Biochemist: The target is a metal-binding protein from Lachnospiraceae: MQEEKILEAAENLGFTNYKIIDTQAIEYDGSFRGFCEMNYCGNYEKNYSCPPACGTFEELKEKADKFKKALVLQTITMVHDINDDSETRLIKKHHNQLTRALISELEEEIQEYLPAMAGPCQLCTPCAIREGKECVFPNKKASCLSAFCIQVNKLAEYCGFPYYCDGKVAFFSLLFFDRK

The starting design is a 93-residue minibinder: MSEETRQRIKKAIRENADAIRENVANSLGHHPPAMRESIASIVSDVGHKHGMTLAELKDFIRIMKDFVLAAKARGGIPEEDIIEELLEFADEN

Structure prediction before any mutation:
């Protein structure tokens, strides 16, 4: 498997920025789980991709540490009103759909992978956990960058990607992977 | 939050004023998920630098988030006023 094919797939799908990095470059802060537990983002216990259902930070980091490479993915999208939740939620959903399309396209090129998505899982509205039911898509759900405790601003800086984008929204996802 | 924690937070804000001012100014222009992510990052960096416990970090991030949300609701804050207003907000909350 060639990294060139992975980067070409990201480009063809329309990611604005993309880069393969060594996983050792990723900076984590476990205190982000404490923020999750105080319901900082509003999704604690409300999504299978969020704590506690997604497992501990230590468990997720241990899974991530098994991989030597990570593909960092960014989309940057113009918005009419940056404070319009409906517009930004649709853009986030599209970013995550592109990330999943990339994974599907690369399944023949990569042996194992672990995705970290932009925000909580959006496959169901609402997540089945809120109704006390089992996850409808157990093989497709994925935890967000915050559940992995990844410092996204430092990741952006390391990759040379813009983080603040006046008049636009940037969303990140990351794919830990092993080459075949 | 204890008065001791409040004074540690205020000290951290004063000693990192330039970075916090920039973070708040940028956060005012971010959509809510990016705002929260940006605030979490600066609180984590500054709080660890100042030896804050997890409980103190939780108080710190609450103050920062509530301040930025209040500022957004009022249509923003002049950049030069951010630190003074944030310190006052920390005293009141």
């Amino acid at each position: 498997m060639q990294e060139e094919k992975i980067l070409e797939a990201a480009e063809n799908l329309g990611f604005t920025n993309y880069k393969i990095i060594d996983t050792q470059a990723i900076e984590y802060d476990g205190s982000f789980r404490g923020f999750c537990e105080m319901n900082y983002c509003g999704n604690y216990e409300k999504n299978y991709s969020c704590p506690p259902a997604c497992g501990t930070f230590e468990e997720l980091k241990e899974k991530a540490d098994k991989f030597k490479k990570a593909l960092v993915l960014q989309t940057i999208t113009m918005v009419h009103d940056i404070n319009d939740d409906s517009e930004t939620r649709l853009i986030k959903k599209h970013h995550n759909q592109l990330t999943r399309a990339l994974i599907s396209e690369l399944e023949e090129e990569i042996q194992e992978y672990l995705p970290a998505m932009a925000g909580p899982c959006q496959l169901c509205t609402p997540c089945a956990i809120r109704e006390g039911k089992e996850c409808v898509f157990p093989n497709k759900k994925a935890s967000c960058l915050s559940a992995f405790c990844i410092q996204v601003n430092k990741l952006a800086e390391y990759c040379g990607f813009p983080y603040y984008c006046d008049g636009k929204v940037a969303f990140f996802s990351l794919l830990f992977f092993d080459r075949k | 939050m204890s008065e001791e924690t409040r004074q540690r937070i205020k000290k951290a804000i004063r000693e990192n004023a330039d970075a916090i001012r920039e973070n708040v100014a940028n956060s005012l222009g971010h959509h809510p998920p990016a705002m929260r992510e940006s605030i979490a990052s600066i609180v984590s960096d500054v709080g660890h630098k100042h030896g804050m416990t997890l409980a103190e970090l939780k108080d710190f991030i609450r103050i920062m988030k509530d301040f930025v949300l209040a500022a957004k609701a009022r249509g923003g804050i002049p950049e030069e006023d951010i630190i003074e207003e944030l310190l006052e907000f920390a005293d009141e909350n």

Where do the two meet?

Structural biologist: Binder helix 2 runs past the target's Phe32, Phe35, Val152 and Tyr163, with polar links to Asp29, Asn153 and Lys154. Helix 3 covers the target's Gly34, Phe35, Met38 and Tyr40, while the loop after helix 1 reaches target residues Ile82, Tyr164 and Phe171. Every structure and effect on binding here is computed by a predictive model, not measured.

Biochemist: Each variant is compared with the parent sequence, the best design so far. What does p.Glu37Asn do?

Structural biologist: Binder Glu37, in helix 2, rests against the target's Val152 and hydrogen-bonds to its Tyr163. The mutation is predicted to be very harmful, leaving no reliable placement for the binder. Asparagine is shorter and uncharged, so it probably cannot make the same bond.

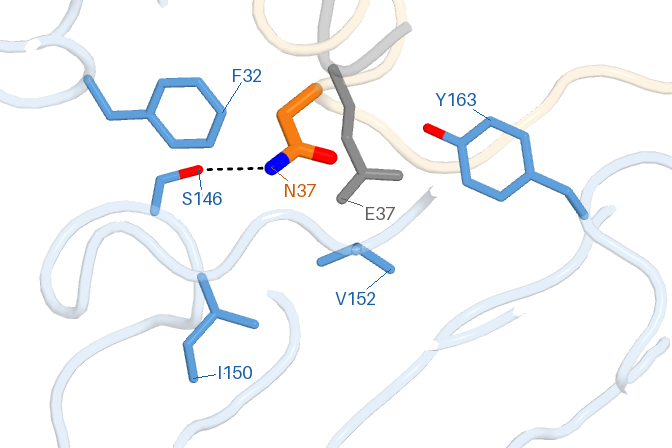
The binder mutation p.Glu37Asn, with the old side chain in gray, the new one in orange and target residues including Val152 and Tyr163 in blue. These views use one predicted model apiece and draw its polar contacts as dashes; the text goes by what most predictions agree on, which may be fewer bonds.

Biochemist: What about p.His30Tyr?

Structural biologist: His30, in the binder's loop, leans on target Tyr164. The swap is predicted to be harmless, with no real gain, so histidine stays. Tyrosine touches both Tyr163 and Tyr164 of the target, but binder Asn26 loses Tyr164, and the changes may cancel.

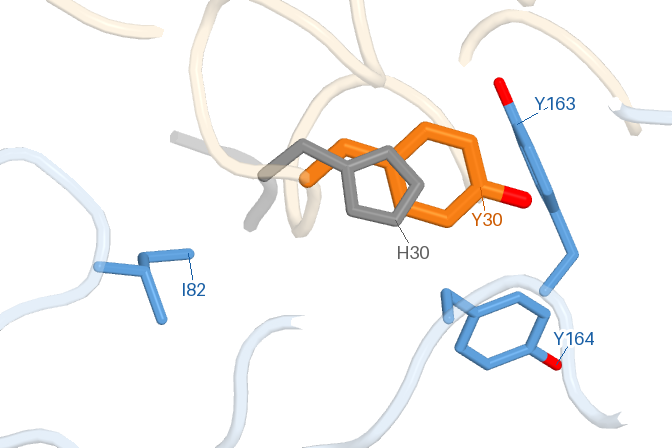
The site of p.His30Tyr, with target Ile82, Tyr163 and Tyr164.

Biochemist: And p.Lys58Trp, in helix 3?

Structural biologist: Binder Lys58 lies across the target's Gly34 and Met38. Tryptophan is predicted to do severe harm, and the complex cannot be modelled with confidence. Its rigid rings may fit poorly where a flexible chain follows the target helix.

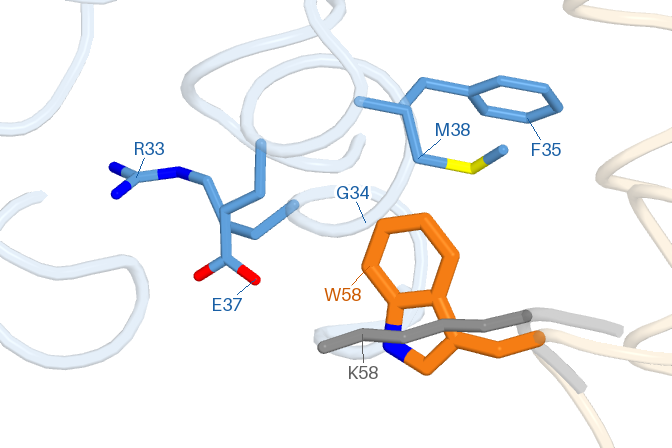
A view of p.Lys58Trp beside target Gly34, Glu37 and Met38.

Biochemist: How does a smaller residue fare, with p.Lys58Thr?

Structural biologist: It replaces the same lysine over target Gly34 and Met38, and is also predicted to be very harmful. No dependable binding arrangement emerges. Short, branched threonine probably lacks the reach, and like tryptophan it removes a positive charge.

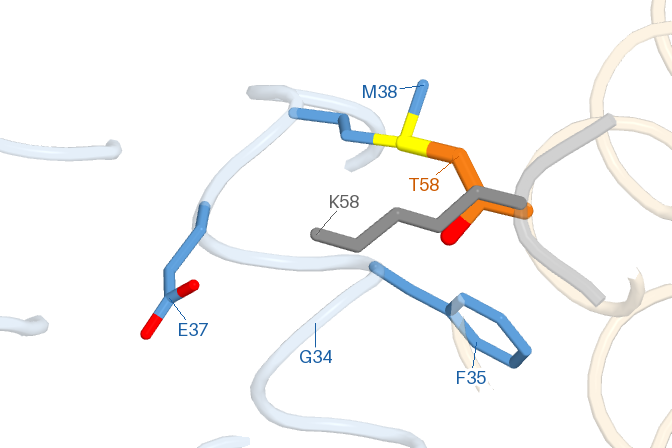
The mutation p.Lys58Thr near target Gly34, Glu37 and Met38.

Biochemist: What happens with p.Ile61Tyr?

Structural biologist: Ile61, in binder helix 3, sits among the target's Phe35, Met38 and Tyr40. Tyrosine is predicted to be helpful, and this variant becomes the parent sequence. It touches the same residues, so the contacts alone don't explain the gain, though its broad ring may cover this nonpolar patch more fully.

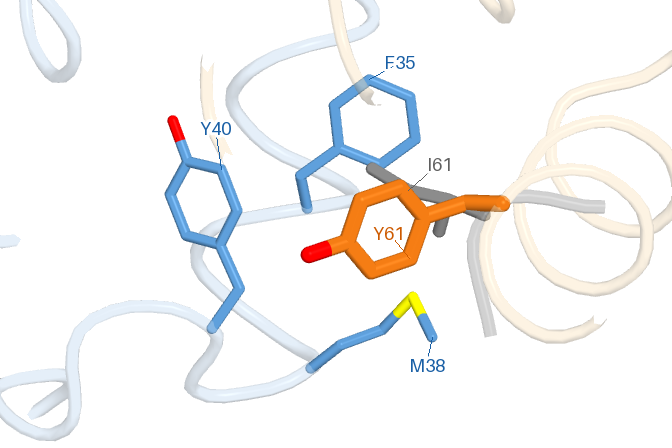
A close-up of p.Ile61Tyr with target Phe35, Met38 and Tyr40.

Biochemist: With Tyr61 in place, what does p.Glu37Asn do?

Structural biologist: Binder Glu37 still meets target Val152 and bonds to Tyr163. Again the mutation is predicted to be severely harmful, and the binder's position becomes uncertain. That suggests the glutamate anchors helix 2 in both backgrounds.

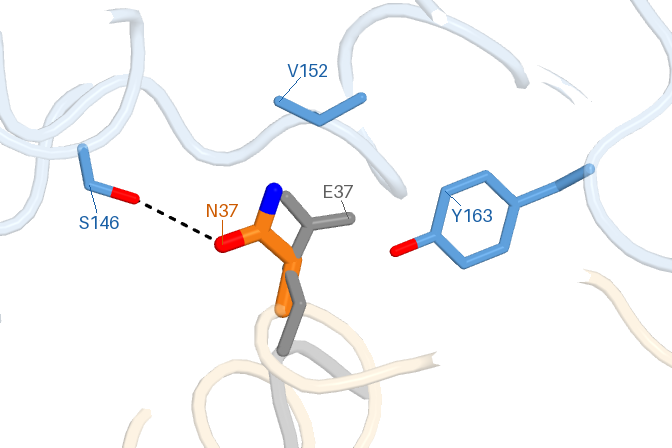
Target Ser146, Val152 and Tyr163 around p.Glu37Asn.

Biochemist: And p.Tyr61Asn?

Structural biologist: Binder Tyr61 covers the target's Phe35, Met38 and Tyr40. Asparagine there is predicted to be very harmful, and yields no trustworthy complex. A small polar amide is probably a poor partner for these greasy side chains.

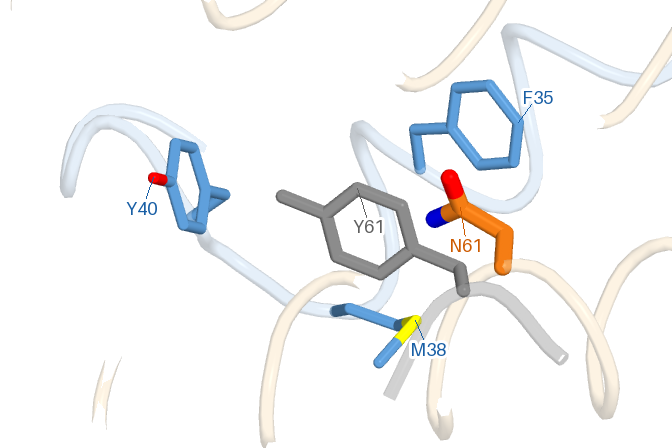
The site of p.Tyr61Asn, with target Phe35, Met38 and Tyr40.

Biochemist: Back in the loop, what about p.His31Leu?

Structural biologist: Binder His31 nestles against target Ile82, Thr88, Val169 and Phe171. The prediction is that leucine is strongly harmful. It keeps Ile82 and Thr88 and picks up Asn83, but leaves the strand residues Val169 and Phe171. Binder Glu37 also loses its bond to target Tyr163. A flat ring may be needed to seat this loop.

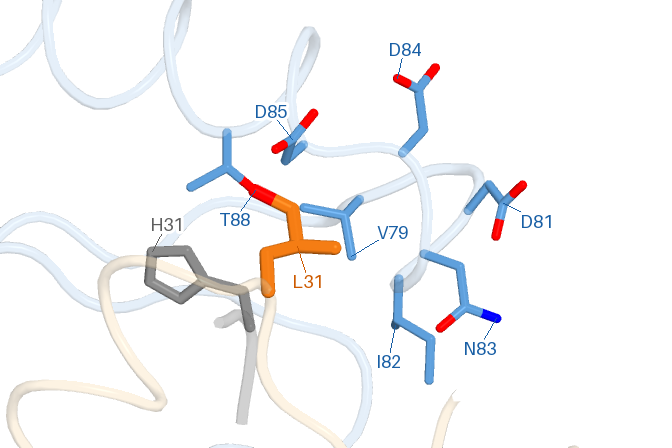
A view of p.His31Leu among target residues including Ile82, Asn83 and Thr88.

Biochemist: What does p.Lys58Met do?

Structural biologist: In this parent sequence, binder Lys58 touches target Gly34 and Met38 and forms a salt bridge with the target's own Glu37. Methionine is predicted to be harmful. It retains only Met38. Since it is similarly long and flexible but neutral, the charge probably matters as well as the shape.

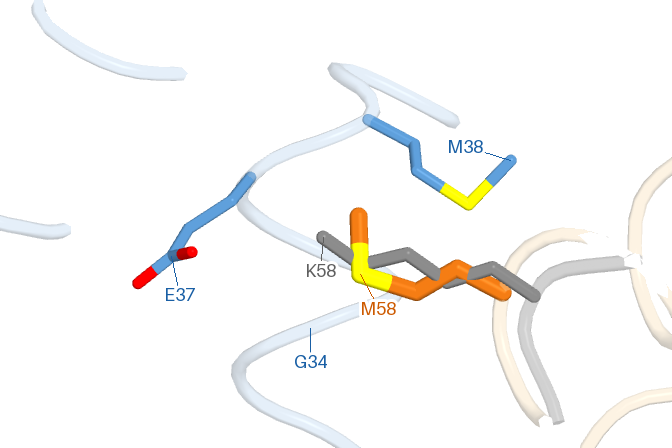
The mutation p.Lys58Met beside target Gly34, Glu37 and Met38.

Biochemist: And the same residue introduced by p.Tyr61Met?

Structural biologist: That removes the binder's ring from target Phe35, Met38 and Tyr40. It is predicted to be harmless but no better, so Tyr61 remains. Methionine reaches the same partners, suggesting that a sizeable nonpolar surface matters more here than aromaticity.

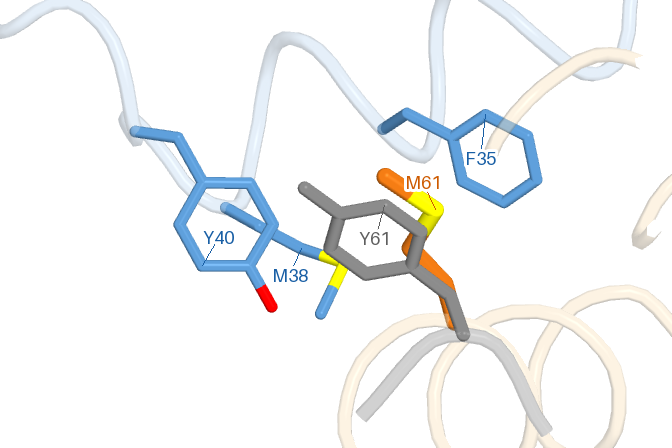
Target Phe35, Met38 and Tyr40 around p.Tyr61Met.

Biochemist: What about p.Pro33Asp?

Structural biologist: Pro33, near the start of binder helix 2, has no lasting contact with the target. This mutation is predicted to be helpful and joins the parent sequence. Aspartate forms a salt bridge with target Lys92, the likely source of the gain, and binder Ser41 adds a hydrogen bond to target Gln151. Negative charge also generally suits a helix's first turn.

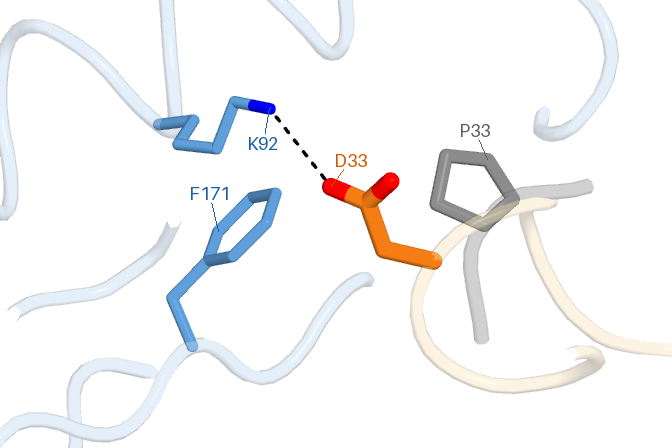
A close-up of p.Pro33Asp with target Lys92 and Phe171.

Biochemist: Further along that helix, how does p.His48Glu fare?

Structural biologist: Binder His48 hydrogen-bonds to target Asp29. Glutamate is predicted to be very harmful. It finds no stable partner, probably because Asp29 repels it, and new hydrogen bonds elsewhere apparently don't compensate.

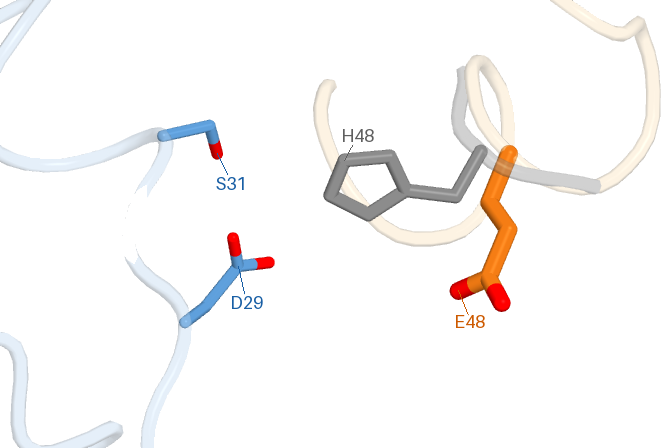
The site of p.His48Glu, with target Asp29 and Ser31.

Biochemist: What happens with p.Tyr61Arg?

Structural biologist: Binder Tyr61 still lies on target Phe35, Met38 and Tyr40. A severely harmful effect is predicted, with no convincing docked structure. Arginine has length, as methionine does, but probably pays heavily for bringing a charge into this nonpolar patch.

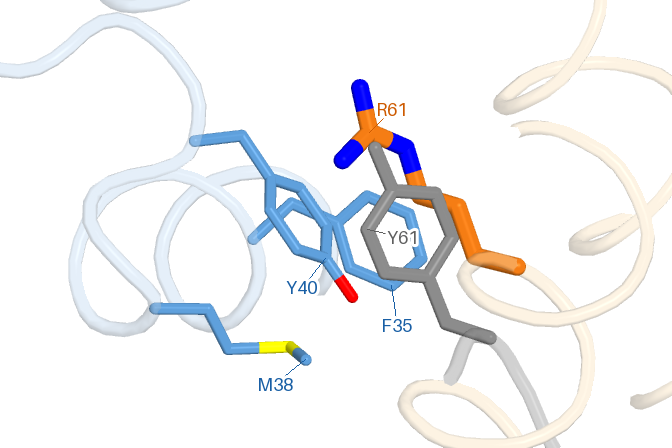
A view of p.Tyr61Arg with target Phe35, Met38 and Tyr40.

Biochemist: And p.His31Tyr?

Structural biologist: Here binder His31 touches target Ile82, Val169 and Phe171. Tyrosine is predicted to be harmful. Yet it keeps those partners, adds Thr88 and hydrogen-bonds to the backbone of target Ala170, so its own contacts don't explain the result. The larger ring may shift the binder, since binder Ser41 and Asp45 both lose bonds to target Gln151.

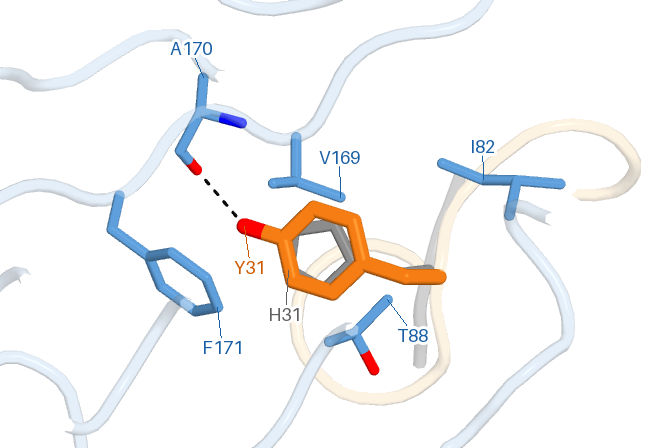
The mutation p.His31Tyr among target Ile82, Thr88, Val169, Ala170 and Phe171.

Biochemist: What does p.Lys65Met do?

Structural biologist: Lys65, in binder helix 3, rests on target Tyr40. Methionine is predicted to be very helpful and is carried into the parent sequence. It lies on the same ring, plausibly without the cost of partly burying a charge. Elsewhere, binder His31 gains a hydrogen bond to target Thr88, and the backbone of binder Ala34 gains one to target Tyr163, which may contribute.

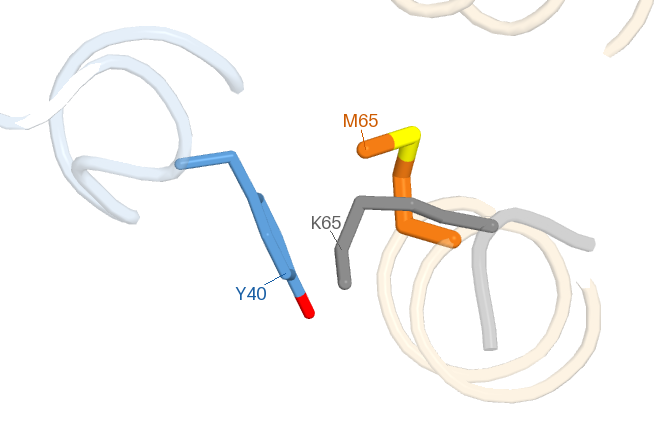
A close-up of p.Lys65Met with target Tyr40.

Biochemist: One helical turn on, what about p.Leu69Val?

Structural biologist: Binder Leu69 also touches target Tyr40. Valine is predicted to be harmless, though without benefit, so leucine stays. The shorter side chain no longer keeps in touch with the target, which suggests this contact contributes little.

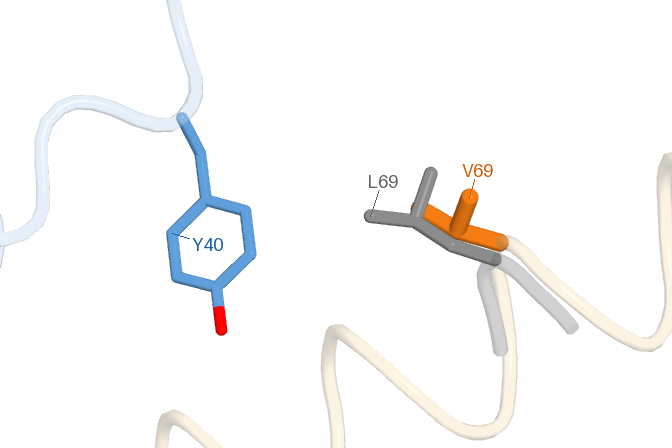
The site of p.Leu69Val, with target Tyr40.

Biochemist: And p.Leu69Met?

Structural biologist: Replacing that same leucine beside target Tyr40 is again predicted to be harmless, and the parent sequence is unchanged. Methionine preserves the contact, consistent with a tolerant position at the interface's edge.

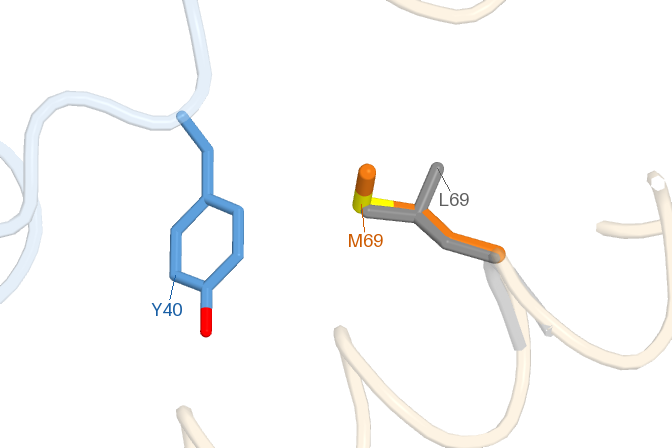
A view of p.Leu69Met with target Tyr40.

Biochemist: Which design ranks best overall?

Structural biologist: The variant combining p.Pro33Asp, p.Ile61Tyr and p.Lys65Met has a confidently modelled interface and is predicted to bind far better than the start: MSEETRQRIKKAIRENADAIRENVANSLGHHPDAMRESIASIVSDVGHKHGMTLAELKDFYRIMMDFVLAAKARGGIPEEDIIEELLEFADEN

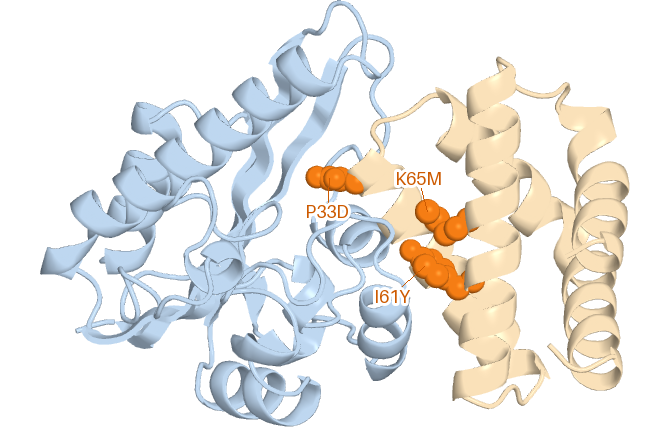
The whole final complex, with the target pale blue, the binder pale orange and side chains that differ from the start as orange spheres.

Biochemist: So what does this target want from a binder?

Structural biologist: The predictions favor sizeable, uncharged side chains over the target's Phe35, Met38 and Tyr40: tyrosine or methionine at binder position 61, and methionine at 65. Around that patch they favor matched polar partners: binder Asp33 for target Lys92, binder Glu37 for target Tyr163, binder His48 for target Asp29, and binder Lys58 for target Glu37. Histidine suits binder position 31 better than leucine or tyrosine, while positions 30 and 69 tolerate the changes tried.

They disfavor a small polar or positively charged residue at binder position 61, an acid at 48 facing target Asp29, a shorter neutral residue at 37, and giving up the long, positively charged side chain at 58.